# A nanobody against a Pseudomonas acyl-CoA thioesterase

An arginine projected from a helix near the C-terminus of the target, an acyl-CoA thioesterase from Pseudomonas, offering a charged tip for hydrogen bonds and a long stem for packing. The site continued along this helix and included a neighbouring strand and loop.

Target sequence: MEFTYRGVVYPAQTDAMGHMTVQYYVAAFDQAFWHFIASLGYHPDWRNSKGEGWADVKYVINYSSELKVGDLFSVRSQVVKVGNSSLVTHHDLLNIEGQICADIEMTSVYFNLTKRESMSLPDAVRINAGSALLKQQ

Starting nanobody: QVQLQESGGGLVQAGGSLRLSCAASGTVSIGDLMGWYRQAPGKEREFVATITGSGSAVYADSVKGRFTISRDNAKNTVYLQMNSLKPEDTAVYYCAVLLVDSDGLIYWGQGTQVTVSS

Structure prediction before any mutation:
Amino acid sequence: MEFTYRGVVYPAQTDAMGHMTVQYYVAAFDQAFWHFIASLGYHPDWRNSKGEGWADVKYVINYSSELKVGDLFSVRSQVVKVGNSSLVTHHDLLNIEGQICADIEMTSVYFNLTKRESMSLPDAVRINAGSALLKQQ
Amino acid sequence: QVQLQESGGGLVQAGGSLRLSCAASGTVSIGDLMGWYRQAPGKEREFVATITGSGSAVYADSVKGRFTISRDNAKNTVYLQMNSLKPEDTAVYYCAVLLVDSDGLIYWGQGTQVTVSS
Repeated sequence: MEFTYRGVVYPAQTDAMGHMTVQYYVAAFDQAFWHFIASLGYHPDWRNSKGEGWADVKYVINYSSELKVGDLFSVRSQVVKVGNSSLVTHHDLLNIEGQICADIEMTSVYFNLTKRESMSLPDAVRINAGSALLKQQ
Repeated sequence: QVQLQESGGGLVQAGGSLRLSCAASGTVSIGDLMGWYRQAPGKEREFVATITGSGSAVYADSVKGRFTISRDNAKNTVYLQMNSLKPEDTAVYYCAVLLVDSDGLIYWGQGTQVTVSS
């Protein structure tokens, strides 16, 4: 697994009991996803230059333990499945002790933004995501 | 729904070369990945190289510059040209296919032994 995001819990991200709220767990996972697919060969300028991007289809999130104001956390990511037009990724949010505080499985579809329809993964993403999955075996 | 048949393994002296072949029976599309793994006695299986039908390839650091993966789409066959072989390259080499354009599953060959003597 690759580390794809790092953060700290700010006071504005917590509830009345001082715990990070669920939307900020999701925000951290979304940040990690973009860094991860960039590492797999997706270029953010392709939105404008090619009209190509990603659509989220499904999230499955488990919340295991709390994070408090000032806590440091990191996210690590891996490929779970590579389809023709889709990618399934898994991300762990870890505290400084290395404990999983939350995790997500994301299903994402590569998308032609002009035609508004799914399309095949770019070759770079296909080879890099497929290779990552094969290396995990 | 793919069967893989490796060939080309054997005994070779250090510094020598071998070429492995793996023919796939069944449907393998240009979008699917074909690749090679190896497993030395007492060690975990390790990734060697993978290639798409368009020719994009990825290599393990331990073999970069010495091994070349190639693919003949018309024959559904993947090759591994192994040059400058070292005793640490001794392993059973497995062919694998990731069927991206169908079920998304990985299919494995039976393996072929490569032995590099000093």

Structures and binding effects were computed rather than measured, with each design judged by a model's score for its interface. Residues are numbered sequentially along each chain, not by an antibody scheme.

In the starting model, the binder's CDR1 met that arginine, target R126, while CDR2 covered target D123, I127 and S131. CDR3 reached target V82 to N84 and the far end of the helix, where framework residues also lay against target L134 and K135. Each design was made from, and compared with, the best so far, called the template.

## 1. T52P

The predicted effect of T52P, in CDR2, was negative. Proline rested against target I127 as threonine had, but binder S54 and S56 both lost their hydrogen bonds to target D123, and S56 also left I127. Proline's constrained backbone probably reshaped the loop carrying these serines.

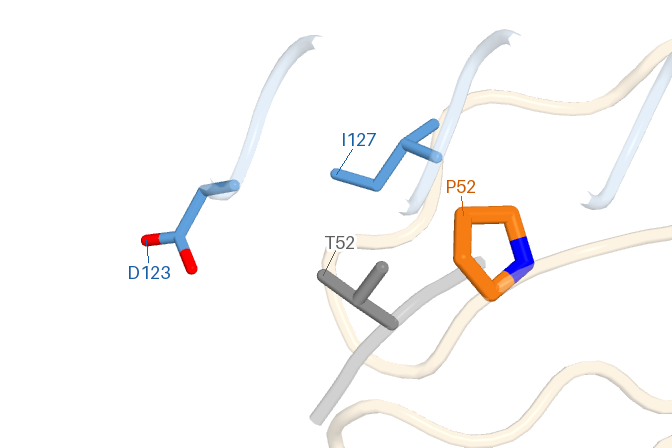
T52P beside target D123 and I127, with the old side chain in gray, the new one in orange and target residues in blue. Only one of the repeated predictions is pictured each time, with dashes for its possible hydrogen bonds; only those that persist from model to model count as bonds in the text.

## 2. L98Y

With L98Y in CDR3, the design was superior by the score and became the template. Leucine had lain against target G130 and L133. Tyrosine kept L133, reached target V82 and hydrogen-bonded to its backbone, suggesting that a longer side chain with a polar tip could bridge helix and strand.

Elsewhere, binder F47 and T50 gained contact with target L134, and binder T52 with R126. Binder L33 drew away from target R126 and I127, and binder D101 lost its hydrogen bond to N84.

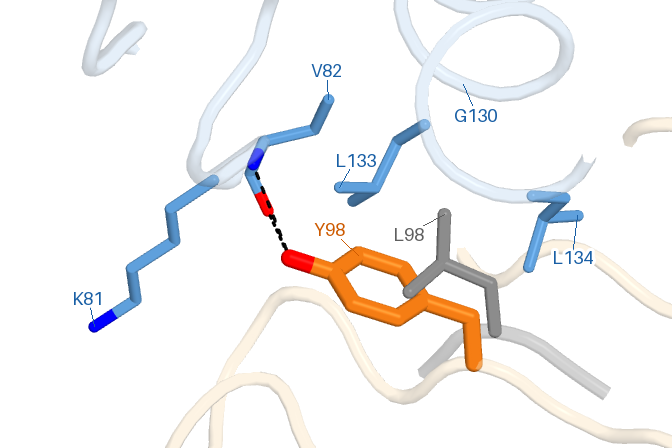
L98Y among target K81, V82, G130, L133 and L134.

## 3. Y98E

Y98E was far inferior by the score. The tyrosine's contacts with target V82 and L133 gave way to a complex that could not be modelled with confidence. A likely reason is the cost of burying a charged carboxylate beside hydrophobic side chains.

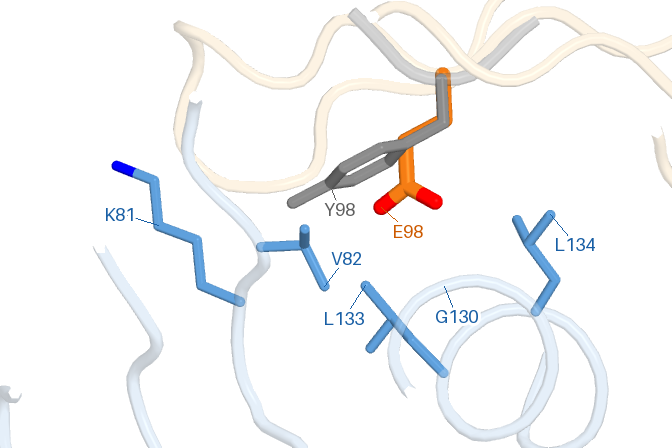
Y98E laid onto the template's pose, near target V82, G130 and L133.

## 4. A57Q+Y98D

Together, A57Q+Y98D had a strongly negative predicted effect, and no reliable binding mode emerged. In the template, CDR2 residue A57 only grazed target I127, whereas Y98 gripped the V82 backbone. Another acid at position 98 was the likelier culprit, although the two mutations were not separated.

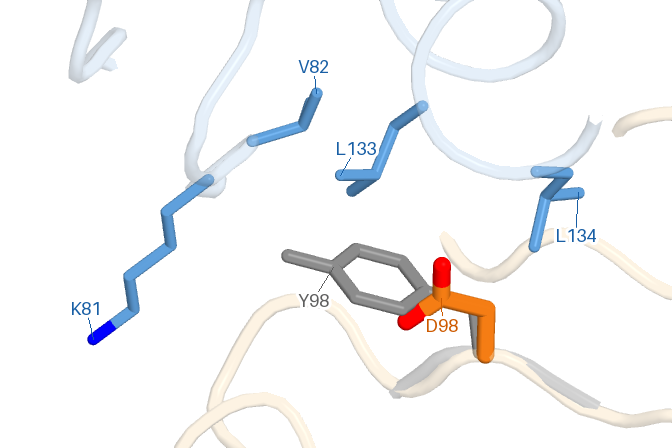
Y98D laid onto the template's pose, with target K81, V82, L133 and L134.

## 5. S56R+S102E

The design carrying S56R+S102E was far inferior by the score. Binder S56 had hydrogen-bonded to target D123 and leaned on I127, while S102 in CDR3 had brushed target K81. Both new charges looked complementary to those neighbours, yet the nanobody's placement became uncertain. Arginine may have been too bulky for the serine's niche, but either mutation could have been responsible.

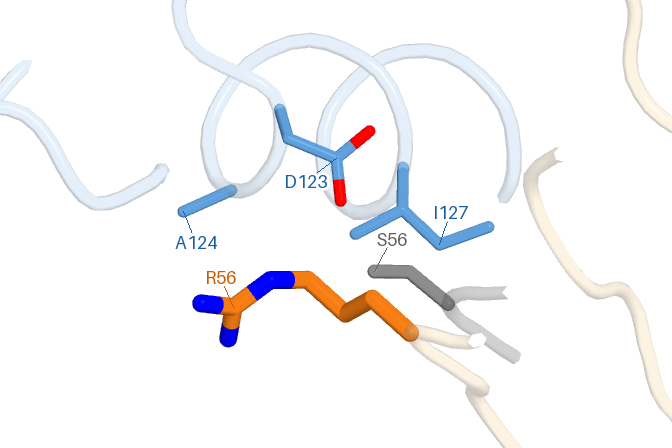
S56R near target D123, A124 and I127.

## 6. S56G+I106P

For S56G+I106P, the predicted effect was large and negative, leaving no trustworthy complex to inspect. Glycine removed the hydroxyl that had bonded to target D123, and proline replaced a CDR3 side chain lying against target L134 and Q137. Both residues also change backbone flexibility, so either loop might have lost its shape.

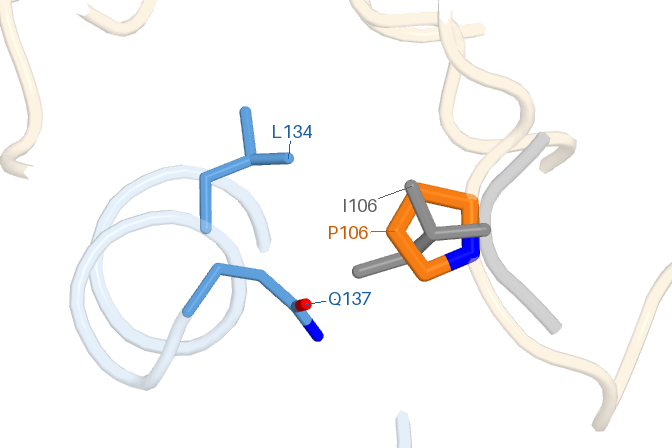
I106P beside target L134 and Q137.

## 7. D101V

D101V, in CDR3, proved inferior by the score. The aspartate had only skimmed target N84 in this template, and valine made similarly faint contact with N84 and R126. Binder L33 and T50 gained packing against target I127, as did Y98 against L134, but binder T52 left R126 and V100 left N84. These mixed changes gave no clear explanation, though valine may have suited the polar surroundings poorly.

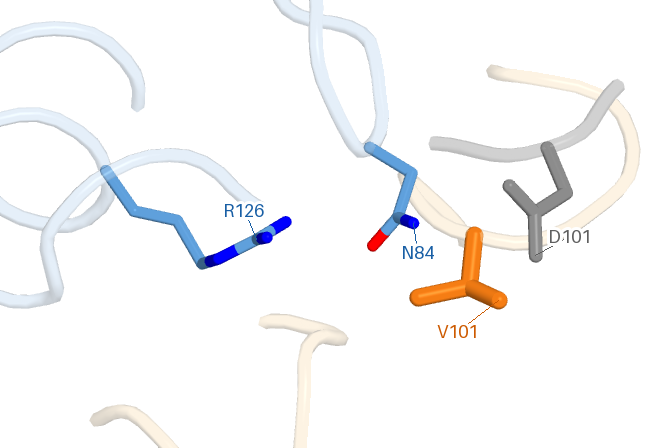
D101V near target N84 and R126.

## 8. D103N

The CDR3 mutation D103N had a strongly negative predicted effect. Aspartate and asparagine were both only in marginal contact with target K81. Farther away, binder G31 lost its backbone hydrogen bond to target R126, and F47 lost contact with target L134. Binder Y98 gained L134, and T50 exchanged packing against target S131 for a hydrogen bond. Losing a charge attraction to K81 may have shifted the binder, but the local contacts alone did not explain so large a drop.

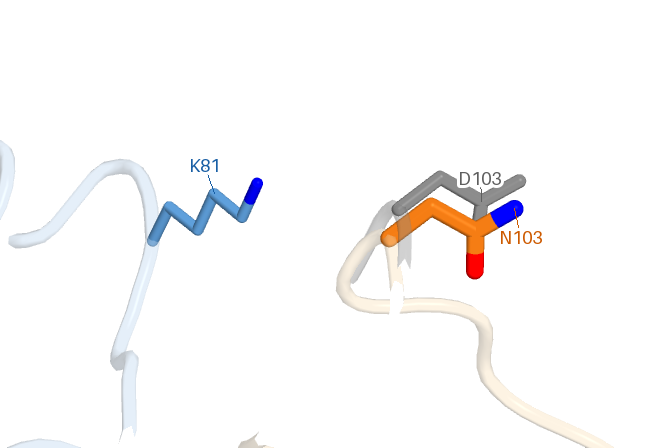
D103N beside target K81.

## 9. Y98V+D101G

By the score, Y98V+D101G was far inferior, and the model found no convincing arrangement of the two proteins. Valine was probably too short to span target V82 and L133 as tyrosine had. Glycine, replacing an aspartate at the edge of target N84, may also have loosened CDR3. Their separate contributions remained unknown.

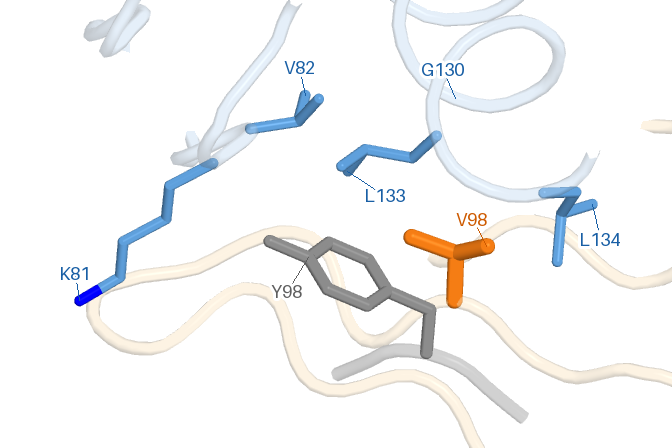
Y98V among target K81, V82, G130, L133 and L134.

## 10. V58L+Y98F

A large negative predicted effect followed V58L+Y98F. Binder V58, in CDR2, had sat against target I127 and S131, and leucine added bulk there. Phenylalanine kept the ring at position 98 but lacked the hydroxyl for bonding to target V82. Although both mutations were conservative, the resulting complex was too uncertain to assign blame.

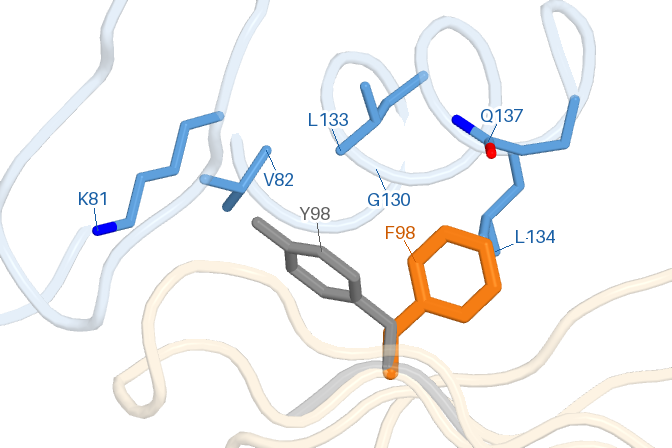
Y98F laid onto the template's pose, near target V82, L133 and L134.

## 11. V100A

V100A was superior by the score and joined L98Y in the template. This CDR3 valine had touched target V82, G83 and N84, while alanine kept only G83. Meanwhile, binder Y98 gained contact with target L134. A smaller side chain may have let CDR3 settle more comfortably against the target loop, even with less packing of its own.

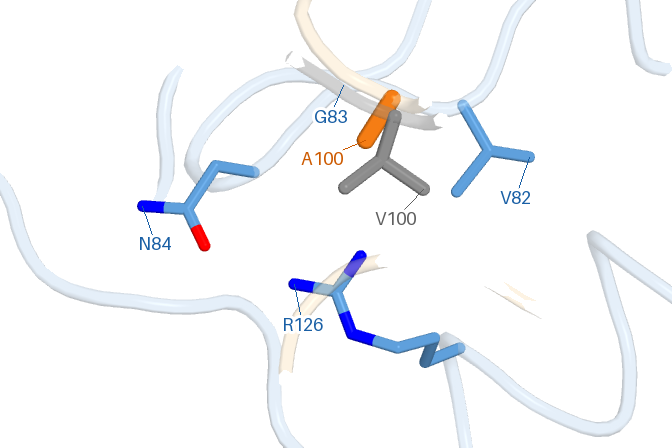
V100A beside target V82, G83, N84 and R126.

## 12. G31N+I106L

The predicted effect of G31N+I106L was positive, and both mutations were carried forward. In CDR1, glycine had offered only a backbone hydrogen bond to target R126. Asparagine kept it, added hydrogen bonds to target N84, S120 and R126, and nestled against N84 and R126. An amide can both donate and accept hydrogen bonds, which suits such a polar cluster.

Leucine at binder position 106 met target L134 and Q137 just as isoleucine had. The contacts pointed to G31N as the source of the gain, but neither mutation was tested alone.

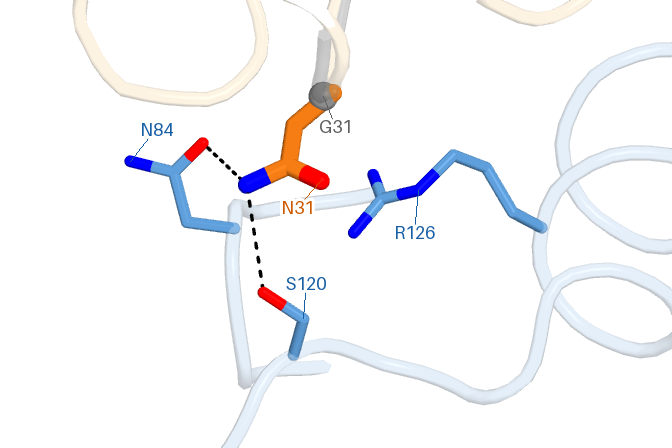
G31N among target N84, S120 and R126.

## 13. I51V

I51V left the score essentially unchanged, so the template was retained. Both side chains at this CDR2 position scarcely reached target I127, and removing a methyl group apparently mattered little to the interface.

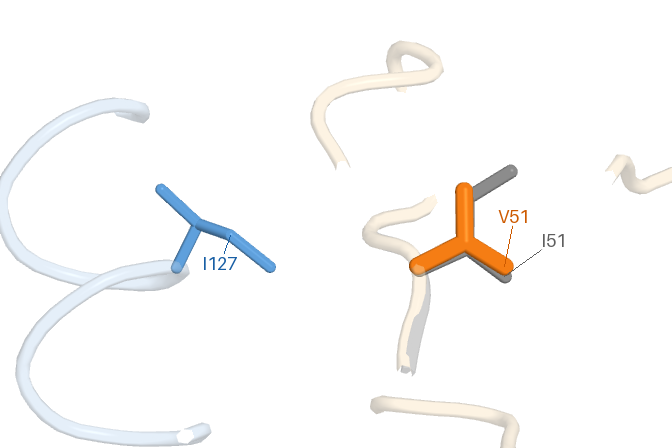
I51V near target I127.

## 14. T52Y

T52Y made the design far inferior by the score. In the current template, binder T52 hydrogen-bonded to target D123 and fitted among D123, R126 and I127. With tyrosine, the nanobody could no longer be positioned reliably, probably because the ring was too large for that space.

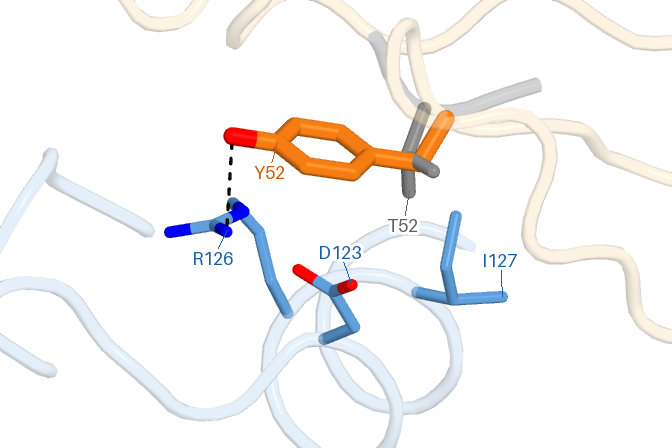
T52Y beside target D123, R126 and I127.

## 15. Y98F

On its own, Y98F had a strongly negative predicted effect. Tyrosine had bonded to the backbone of target V82 and contacted V82, L133 and L134, whereas phenylalanine yielded no dependable complex. This isolated the hydroxyl as important in this template and suggested that its loss could account for design 10. However, the starting leucine had been tolerated without one. Perhaps a large ring fitted here only when a hydrogen bond held it in place.

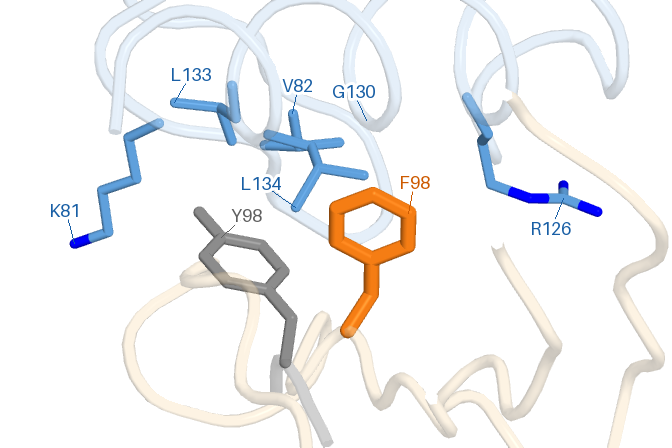
Y98F among target V82, G130, L133 and L134.

## 16. S54N

The predicted effect of S54N was about neutral, and the mutation was not kept. Serine at this CDR2 position had by now only glancing contact with target D123. Asparagine lay more fully against it but formed no hydrogen bond, and the added contact brought no evident benefit.

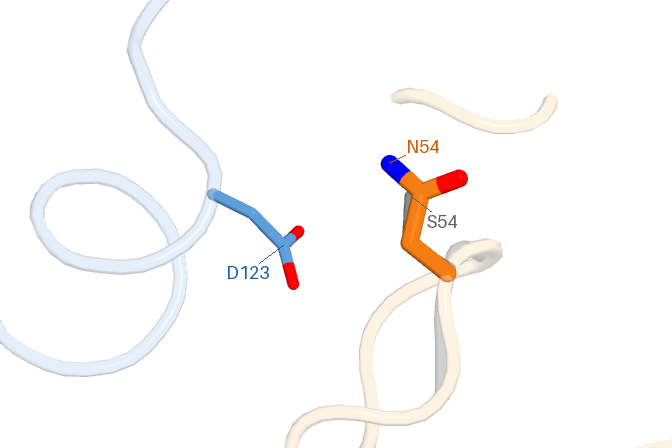
S54N beside target D123.

## The best design and what the target wanted

Design 12 was the best overall, carrying G31N+L98Y+V100A+I106L. It was far superior to the starting nanobody by the score, and its interface was predicted with confidence.

Final sequence: QVQLQESGGGLVQAGGSLRLSCAASGTVSINDLMGWYRQAPGKEREFVATITGSGSAVYADSVKGRFTISRDNAKNTVYLQMNSLKPEDTAVYYCAVYLADSDGLLYWGQGTQVTVSS

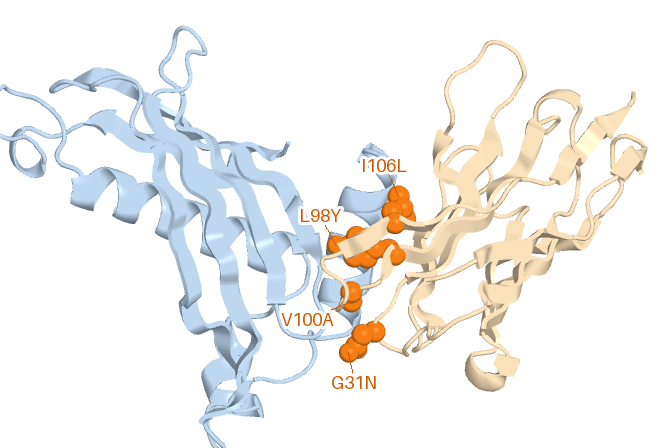
The whole final complex, with the target in pale blue, the binder in pale orange and side chains that differ from the start as orange spheres.

The predictions favored tyrosine at binder position 98, bonded to the target's V82 backbone and supported by L133 and L134, with a small alanine nearby at 100. They also favored the pairing of asparagine at 31, facing target N84, S120 and R126, with leucine at 106. Aspartate was preferred to valine at 101 and to asparagine at 103, where it formed a salt bridge with target K81 in the final model.

Along the helix, the best design kept small hydroxyl-bearing side chains at binder positions 52 and 56 for target D123. Binder V58 covered target I127 and S131, while binder L33, Y37, F47 and T50 surrounded target L134, although those four were never varied.

The predictions disfavored glutamate or phenylalanine at 98 and proline or tyrosine at 52. Aspartate or valine at 98, arginine or glycine at 56, and proline at 106 also fared poorly, but only paired mutations supplied that evidence.